Side-chain swaps in a minibinder against a PadR family regulator

The target was a PadR family transcriptional regulator from the Terrabacteria group, or possibly one domain of it: MNTQFKKGVLELIVLKAIVSDDLYGYQLVSRINEVIQVNEGTIYPLLKRLSNDRLLESYLKESTEGPPRKYYHITSLGLERYDALLSEWTDFSDSVNAYLKGVE

The starting design was a 69-residue minibinder: GLSFEEFYQEIVAAYRAGEYDRGKELARELAEQFPEYQFFAEALEEAGDDEEELRDIFIRLFEFMEAAR

The predicted pose of the binder on its target:
């Protein structure tokens, strides 16, 4: 998938990944790669932007076997953004798919 | 040279001691032997002396190394 095309949906996918559970950075990259091909150079700047916009909060979780891990938690603003993005995507994708199939 | 595990232990030790210049050097050497870590080595160099940013990047590096161990 083209990099520019992926950027249009990536915020939605990232927010979706943490809606149910807090995840740390590697888990996010790994989970999202199950859906679309991404790398750390794309995901980490996005996580920083989402945190700066207060859609996510980060925290360090202590580990007995190594340094702490940085987890991301979706905020109330993040949930609102997720719902809006999902609605926009659904409307957009339904319209495109209808056109491509010749329904309209 | 160092093995992957020795790199992990040495970089963690540098991080815990606050020796970020040593950690950067070790990360650069890591990326020379294991190119998949090049992004982190470059990010550490770009952070300069910003200690908060450096600590954040080291934590991300450790997450990736730990998954590969």
């Amino acid at each position: 998938m083209n990099t520019q095309f992926k950027k249009g949906v990536l915020e939605l996918i990232v927010l979706k990944a943490i809606v149910s559970d807090d995840l740390y950075g590697y888990q996010l990259v790994s989970r999202i790669n199950e859906v679309i091909q991404v790398n750390e150079g794309t995901i980490y700047p996005l996580l920083k932007r989402l945190s700066n916009d207060r859609l996510l909060e980060s925290y360090l979780k202590e580990s007995t076997e190594g340094p702490p891990r940085k987890y991301y938690h979706i905020t109330s603003l993040g949930l609102e953004r997720y719902d809006a993005l999902l609605s926009e995507w659904t409307d957009f994708s339904d319209s495109v798919n209808a056109y491509l199939k010749g329904v309209e | 040279g160092l093995s992957f595990e020795e790199f992990y232990q040495e970089i963690v030790a540098a991080y815990r001691a606050g020796e970020y210049d040593r950690g950067k050097e070790l990360a650069r050497e890591l990326a020379e032997q294991f190119p998949e870590y090049q992004f982190f080595a470059e990010a550490l160099e770009e952070a300069g002396d910003d200690e908060e940013e450096l600590r954040d990047i080291f934590i991300r590096l450790f997450e990736f190394m730990e998954a590969a161990r």

All structures and binding outcomes described here were computed, and none was measured in an experiment.

The first mutant, V12L/F39R/I59M/F64M, scored far below the starting design, which remained the baseline. Originally, binder V12 had rested on target P67, F39 on target E40 and G41, I59 on target L60 and R69, and F64 among target Y26, V29, E40 and Y44. The mutant could not be placed reliably, and no single swap could be blamed.

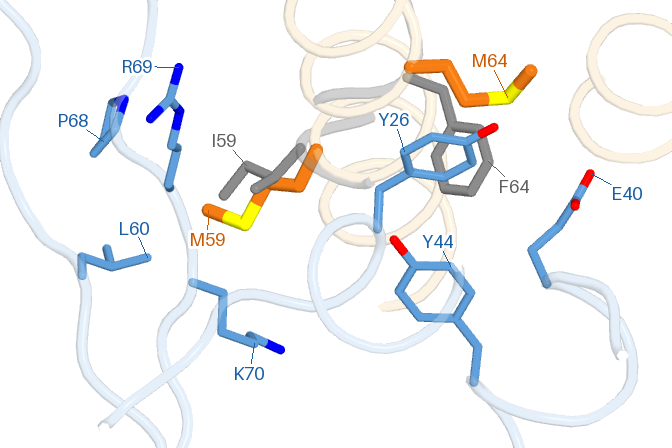
I59M and F64M near target Y26, E40, Y44, L60 and R69, with old side chains gray, new ones orange and target residues blue. The close-ups each come from a single predicted structure, whose polar contacts are dashed; the text follows the consensus of the predictions, so the two can differ.

F64W alone, in binder helix 4, was strongly disfavored by the calculation. The tryptophan still lay against target Y26, V29 and E40 and formed a hydrogen bond to Y44. Elsewhere, despite some new contacts, binder V12, F39 and I59 lost touch with target P67, G41 and L60, respectively. In this background, the larger ring may have shifted how the binder sat.

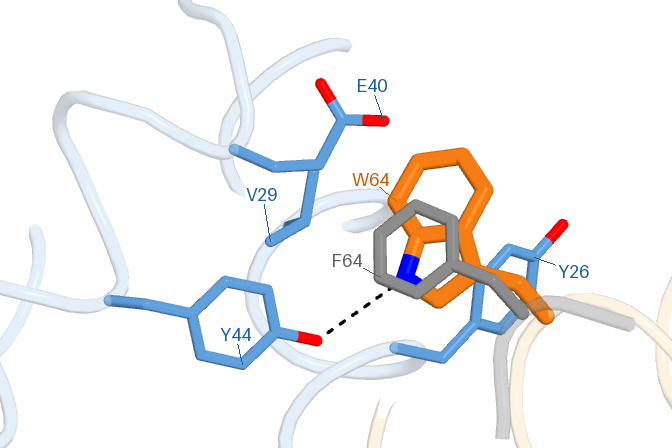
F64W among target Y26, V29, E40 and Y44.

With E66R, also in helix 4, the binder was much less likely to bind, by the model. The glutamate had formed a salt bridge with target R69. No dependable pose emerged, but replacing an attraction with a repulsion was a plausible cause.

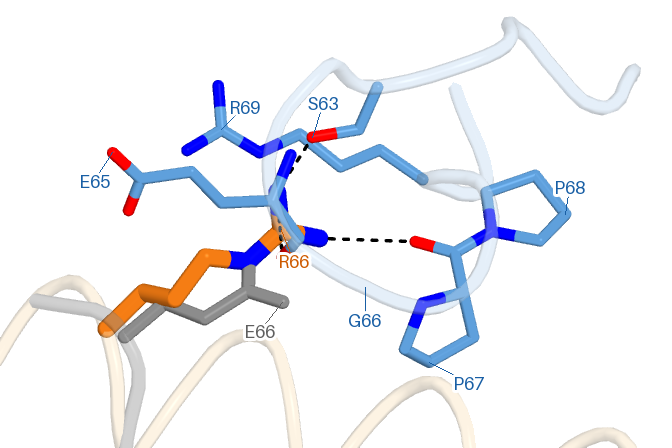
E66R beside target S63 and E65 to R69.

R16K/R60T/F64W/E66R scored below the baseline. Binder K16 lost the arginine's faint contact with target G66 and P67, T60 still met target Y44, and W64 hydrogen-bonded to target E40. Binder R66 bonded to the backbone of target P67 but sat near the like charge of target R69. The contacts did not establish why this combination fared less badly than F64W or E66R alone.

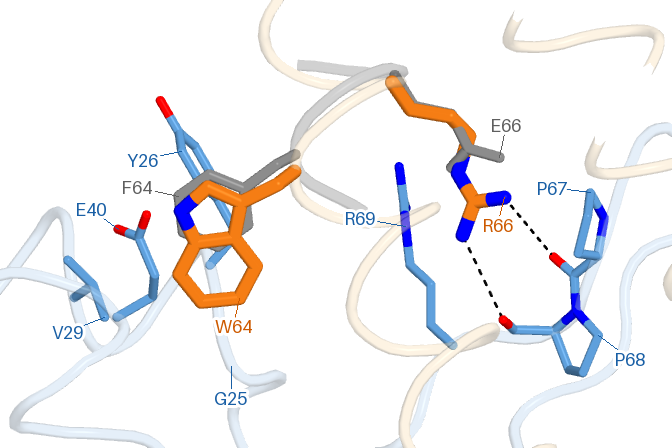
F64W and E66R with target Y26, V29, E40, P67 and R69.

The swaps Y8K/V12L/R16N/E66Y were expected to hurt. In helix 1, L12 preserved the contact with target P67, while K8 and N16 no longer grazed that loop. Binder Y66 also leaned on target P67, but gave up the salt bridge to target R69, which may have contributed to the decline.

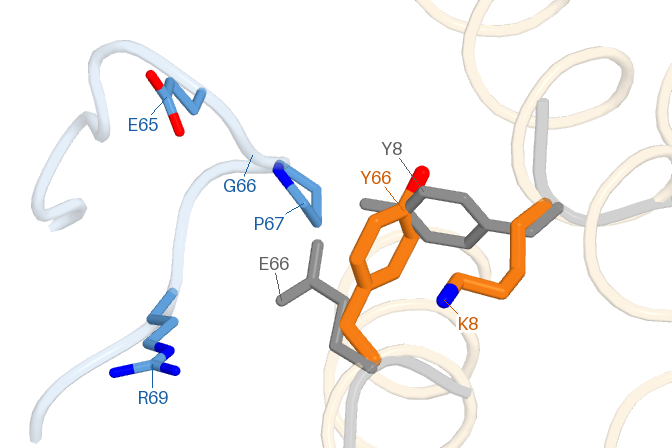
E66Y and Y8K near target E65, G66, P67 and R69.

The calculation heavily disfavored V12K/I59F/E63I/F64L, and gave it no trustworthy pose. In the baseline, binder E63 lay against target Y24 and hydrogen-bonded to the backbone of target G25, Y26 and K70. An isoleucine side chain cannot make such bonds, although the accompanying changes to hydrophobic contacts could have mattered as much.

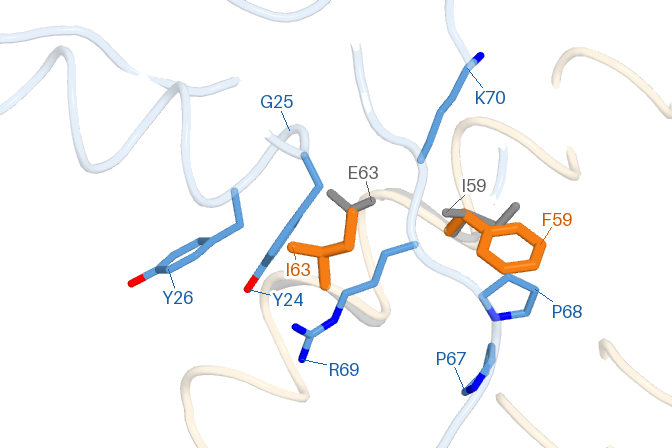
E63I and I59F laid onto the baseline pose, near target Y24 to Y26 and P67 to K70.

F40D/R60N/E63K/F64Y fell far below the baseline, with its position on the target unresolved. Binder F40 had touched target E40, so an aspartate there could have been repelled. Lysine at binder position 63, unlike glutamate, could not accept hydrogen bonds from the target backbone. Neither effect was separated from the swaps at 60 and 64, which had both faced target Y44.

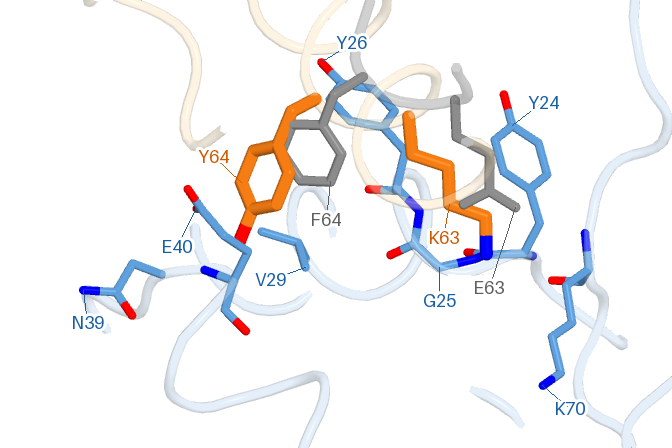
F64Y and E63K superimposed on the baseline pose, with target Y24, G25, Y26, V29, E40 and K70.

E66D was expected to hurt greatly, and no reliable complex was obtained. Aspartate keeps the negative charge but is one carbon shorter, which suggested that the reach or geometry of the acid facing target R69 mattered as well as its charge.

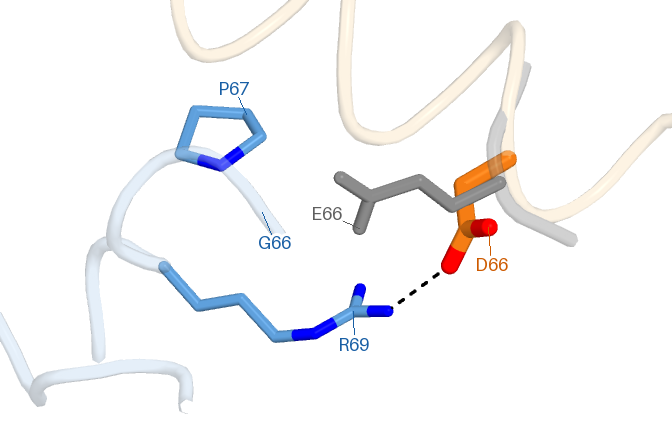
E66D beside target G66, P67 and R69.

Y15F/R16F/F40H/F64W scored above the baseline and replaced it. Binder F16 settled against target G66 and P67, which the arginine had only brushed, and an aromatic face generally suits such a glycine and proline surface. Binder F15 lightly touched target P68, I59 gained contact with that same proline, and H40 stayed on target E40. Binder W64 made the same contacts as when it had been strongly disfavored alone. Its effect therefore seemed to depend on the accompanying swaps, none of which could be credited individually.

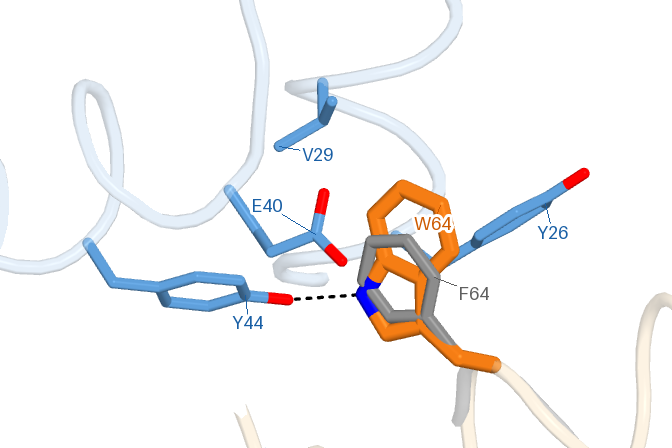
F64W surrounded by target Y26, V29, E40 and Y44.

R60F, made on this new baseline, was favored by the calculation and carried forward. The arginine in helix 4 had contacted only target Y44, whereas the phenylalanine also reached G25 and E40. Binder F39 and I57 now closed around target Y44, and W64 extended to target G25. This broader packing apparently outweighed the loss of the hydrogen bond from W64 to target Y44 and a looser contact between binder D56 and target K70.

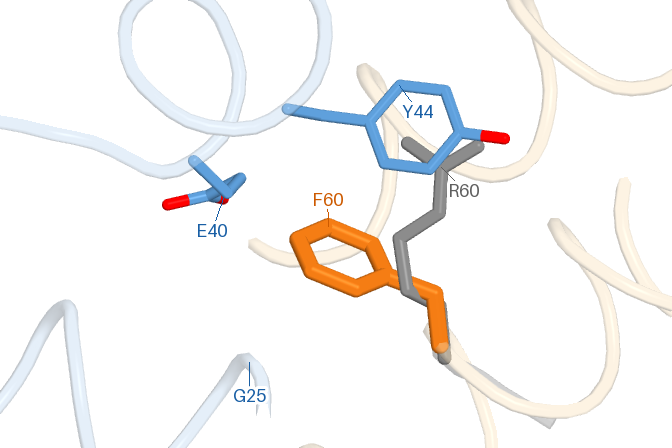
R60F with target G25, E40 and Y44.

By the model, F16Q/D56P/I57K/F62L was far less likely to bind. Binder F16 and F62 had covered target P67, D56 had paired with target K70, and I57 had touched target Y44. Proline might also have distorted helix 4, but without a credible pose the cause remained open.

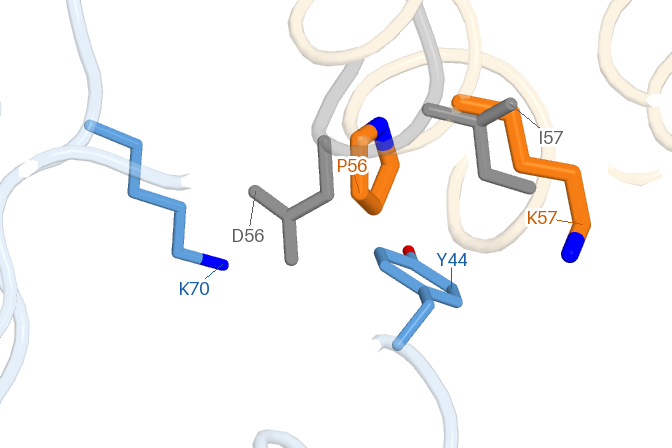
D56P and I57K near target Y44 and K70.

E29R scored about level with the baseline and was not retained. Neither side chain at this helix 2 position engaged the target consistently, which probably explained why the charge reversal was tolerated.

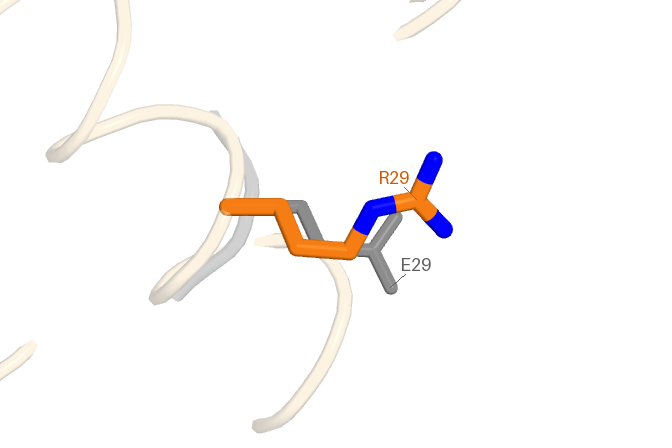
E29R, with no target residue close enough to draw.

G18K, in a binder loop, was expected neither to help nor to hurt. The lysine, like the glycine, made no lasting contact with the target, and the baseline was kept.

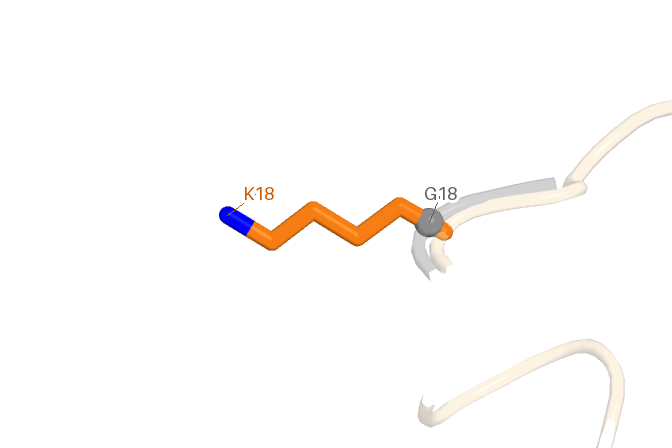
G18K, with no target residue within drawing range.

The mutant H40N/I59E/W64Y/A67W was sharply disfavored and could not be positioned with confidence. The small binder A67 had sat against target Y26, where tryptophan may not have fitted, and I59E put a charge where a hydrophobic side chain had met target P68 and R69. The swaps at 40 and 64, both beside target E40, could also have contributed.

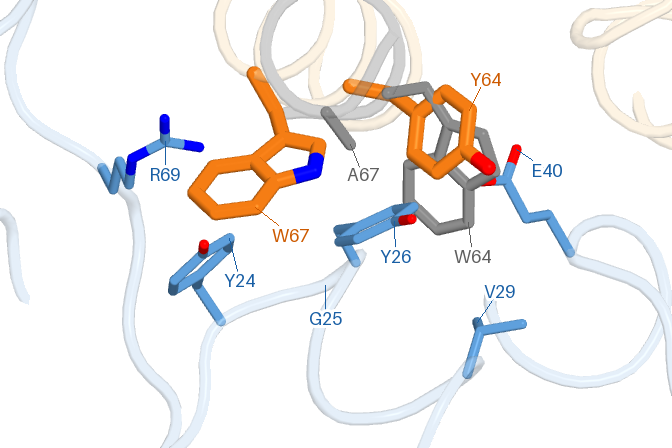
W64Y and A67W near target Y24, G25, Y26, V29, E40 and R69.

F16M/F39Y/H40Y/E66D scored far below the baseline. Binder M16 lost the phenylalanine's hold on target G66 and P67. In helix 3, however, Y39 kept its predecessor's contacts and Y40 added a hydrogen bond to target E40, while binder D66 still formed a salt bridge with target R69. The uncovered loop and the shorter acid were reasonable suspects, but the contacts explained so large a drop only in part.

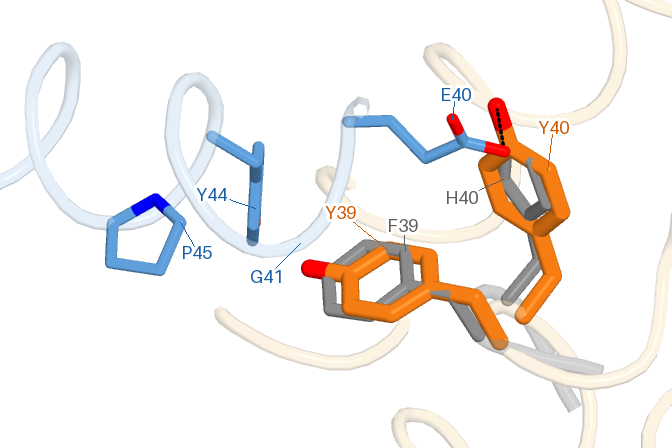
F39Y and H40Y with target E40, G41, Y44 and P45.

E63Q made binding less likely, by the model. Glutamine kept the contact with target Y24 and the hydrogen bonds to the backbone of G25 and Y26, but lost the bond to K70. A new hydrogen bond between binder D56 and target Y44 evidently did not compensate. Because the two side chains are similar in size, the result pointed to a preference for the charged carboxylate.

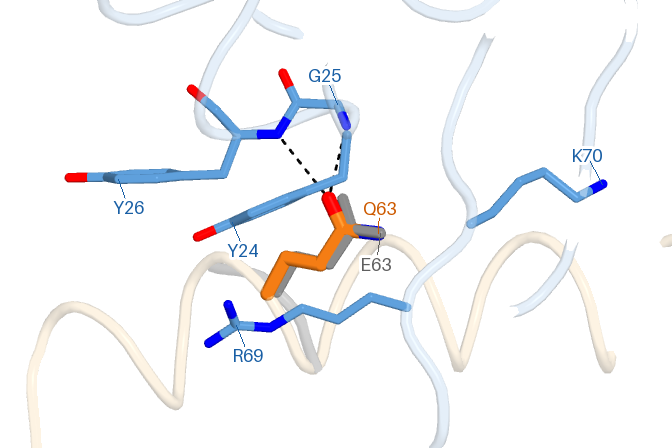
E63Q among target Y24, G25, Y26, R69 and K70.

The calculation was essentially indifferent to E25Q, which was not adopted. This helix 2 position had no stable target partner before or after the swap, so its charge seemed to matter little.

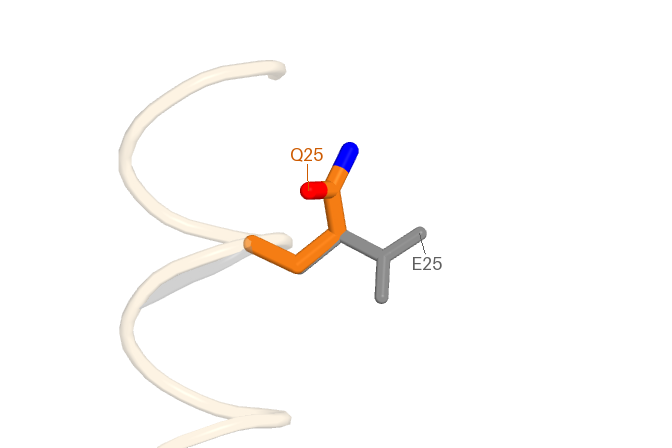
E25Q, with no target residue near enough to show.

V12L/F16G/F60M/E63Y was expected to hurt severely, and yielded no convincing pose. It removed the binder rings that had rested on target P67 and Y44, along with the carboxylate that had bonded to the target backbone. Any of these losses could have driven the result.

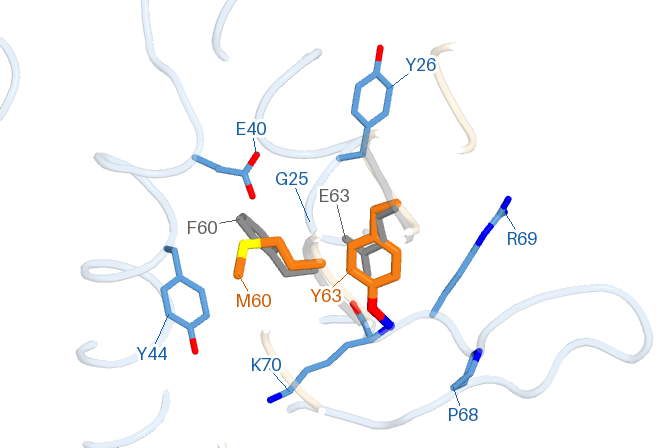
E63Y and F60M near target G25, Y26, E40, Y44 and K70.

The best design overall carried Y15F/R16F/F40H/R60F/F64W, scored far above the start and had a confidently predicted interface: GLSFEEFYQEIVAAFFAGEYDRGKELARELAEQFPEYQFHAEALEEAGDDEEELRDIFIFLFEWMEAAR

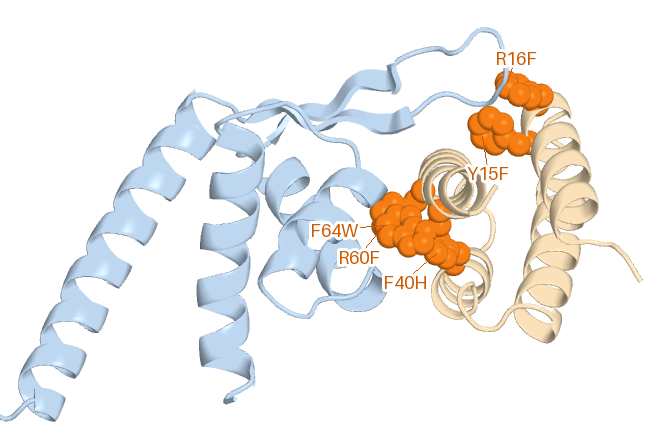
The final complex, with the target pale blue, the binder pale orange and side chains that differ from the start as orange spheres.

Taken together, the predictions favored an interface built around binder helix 4, with glutamate at 63 to bond to the backbone of target G25, Y26 and K70, and glutamate at 66 to pair with target R69. Phenylalanine was preferred to arginine at binder position 60, where it joined F39 and I57 around target Y44. An aromatic residue at 64 covered target Y26, V29 and E40, although tryptophan was favored only together with Y15F/R16F/F40H. The target loop from G66 to P68 was met by the hydrophobic binder residues V12, F16, I59 and F62. Binder H40 and A67 rested on target E40 and Y26, and binder E53 and D56 paired with target K48 and K70, but none of these was tested alone.

The clearest changes to avoid, according to the predictions, were shortening or reversing the acid at binder position 66, neutralizing the one at 63, and enlarging F64 in isolation. Mutants that removed the ring at 16 also fared poorly, always in company with other swaps, while the swaps at 18, 25 and 29, outside the interface, made no appreciable difference.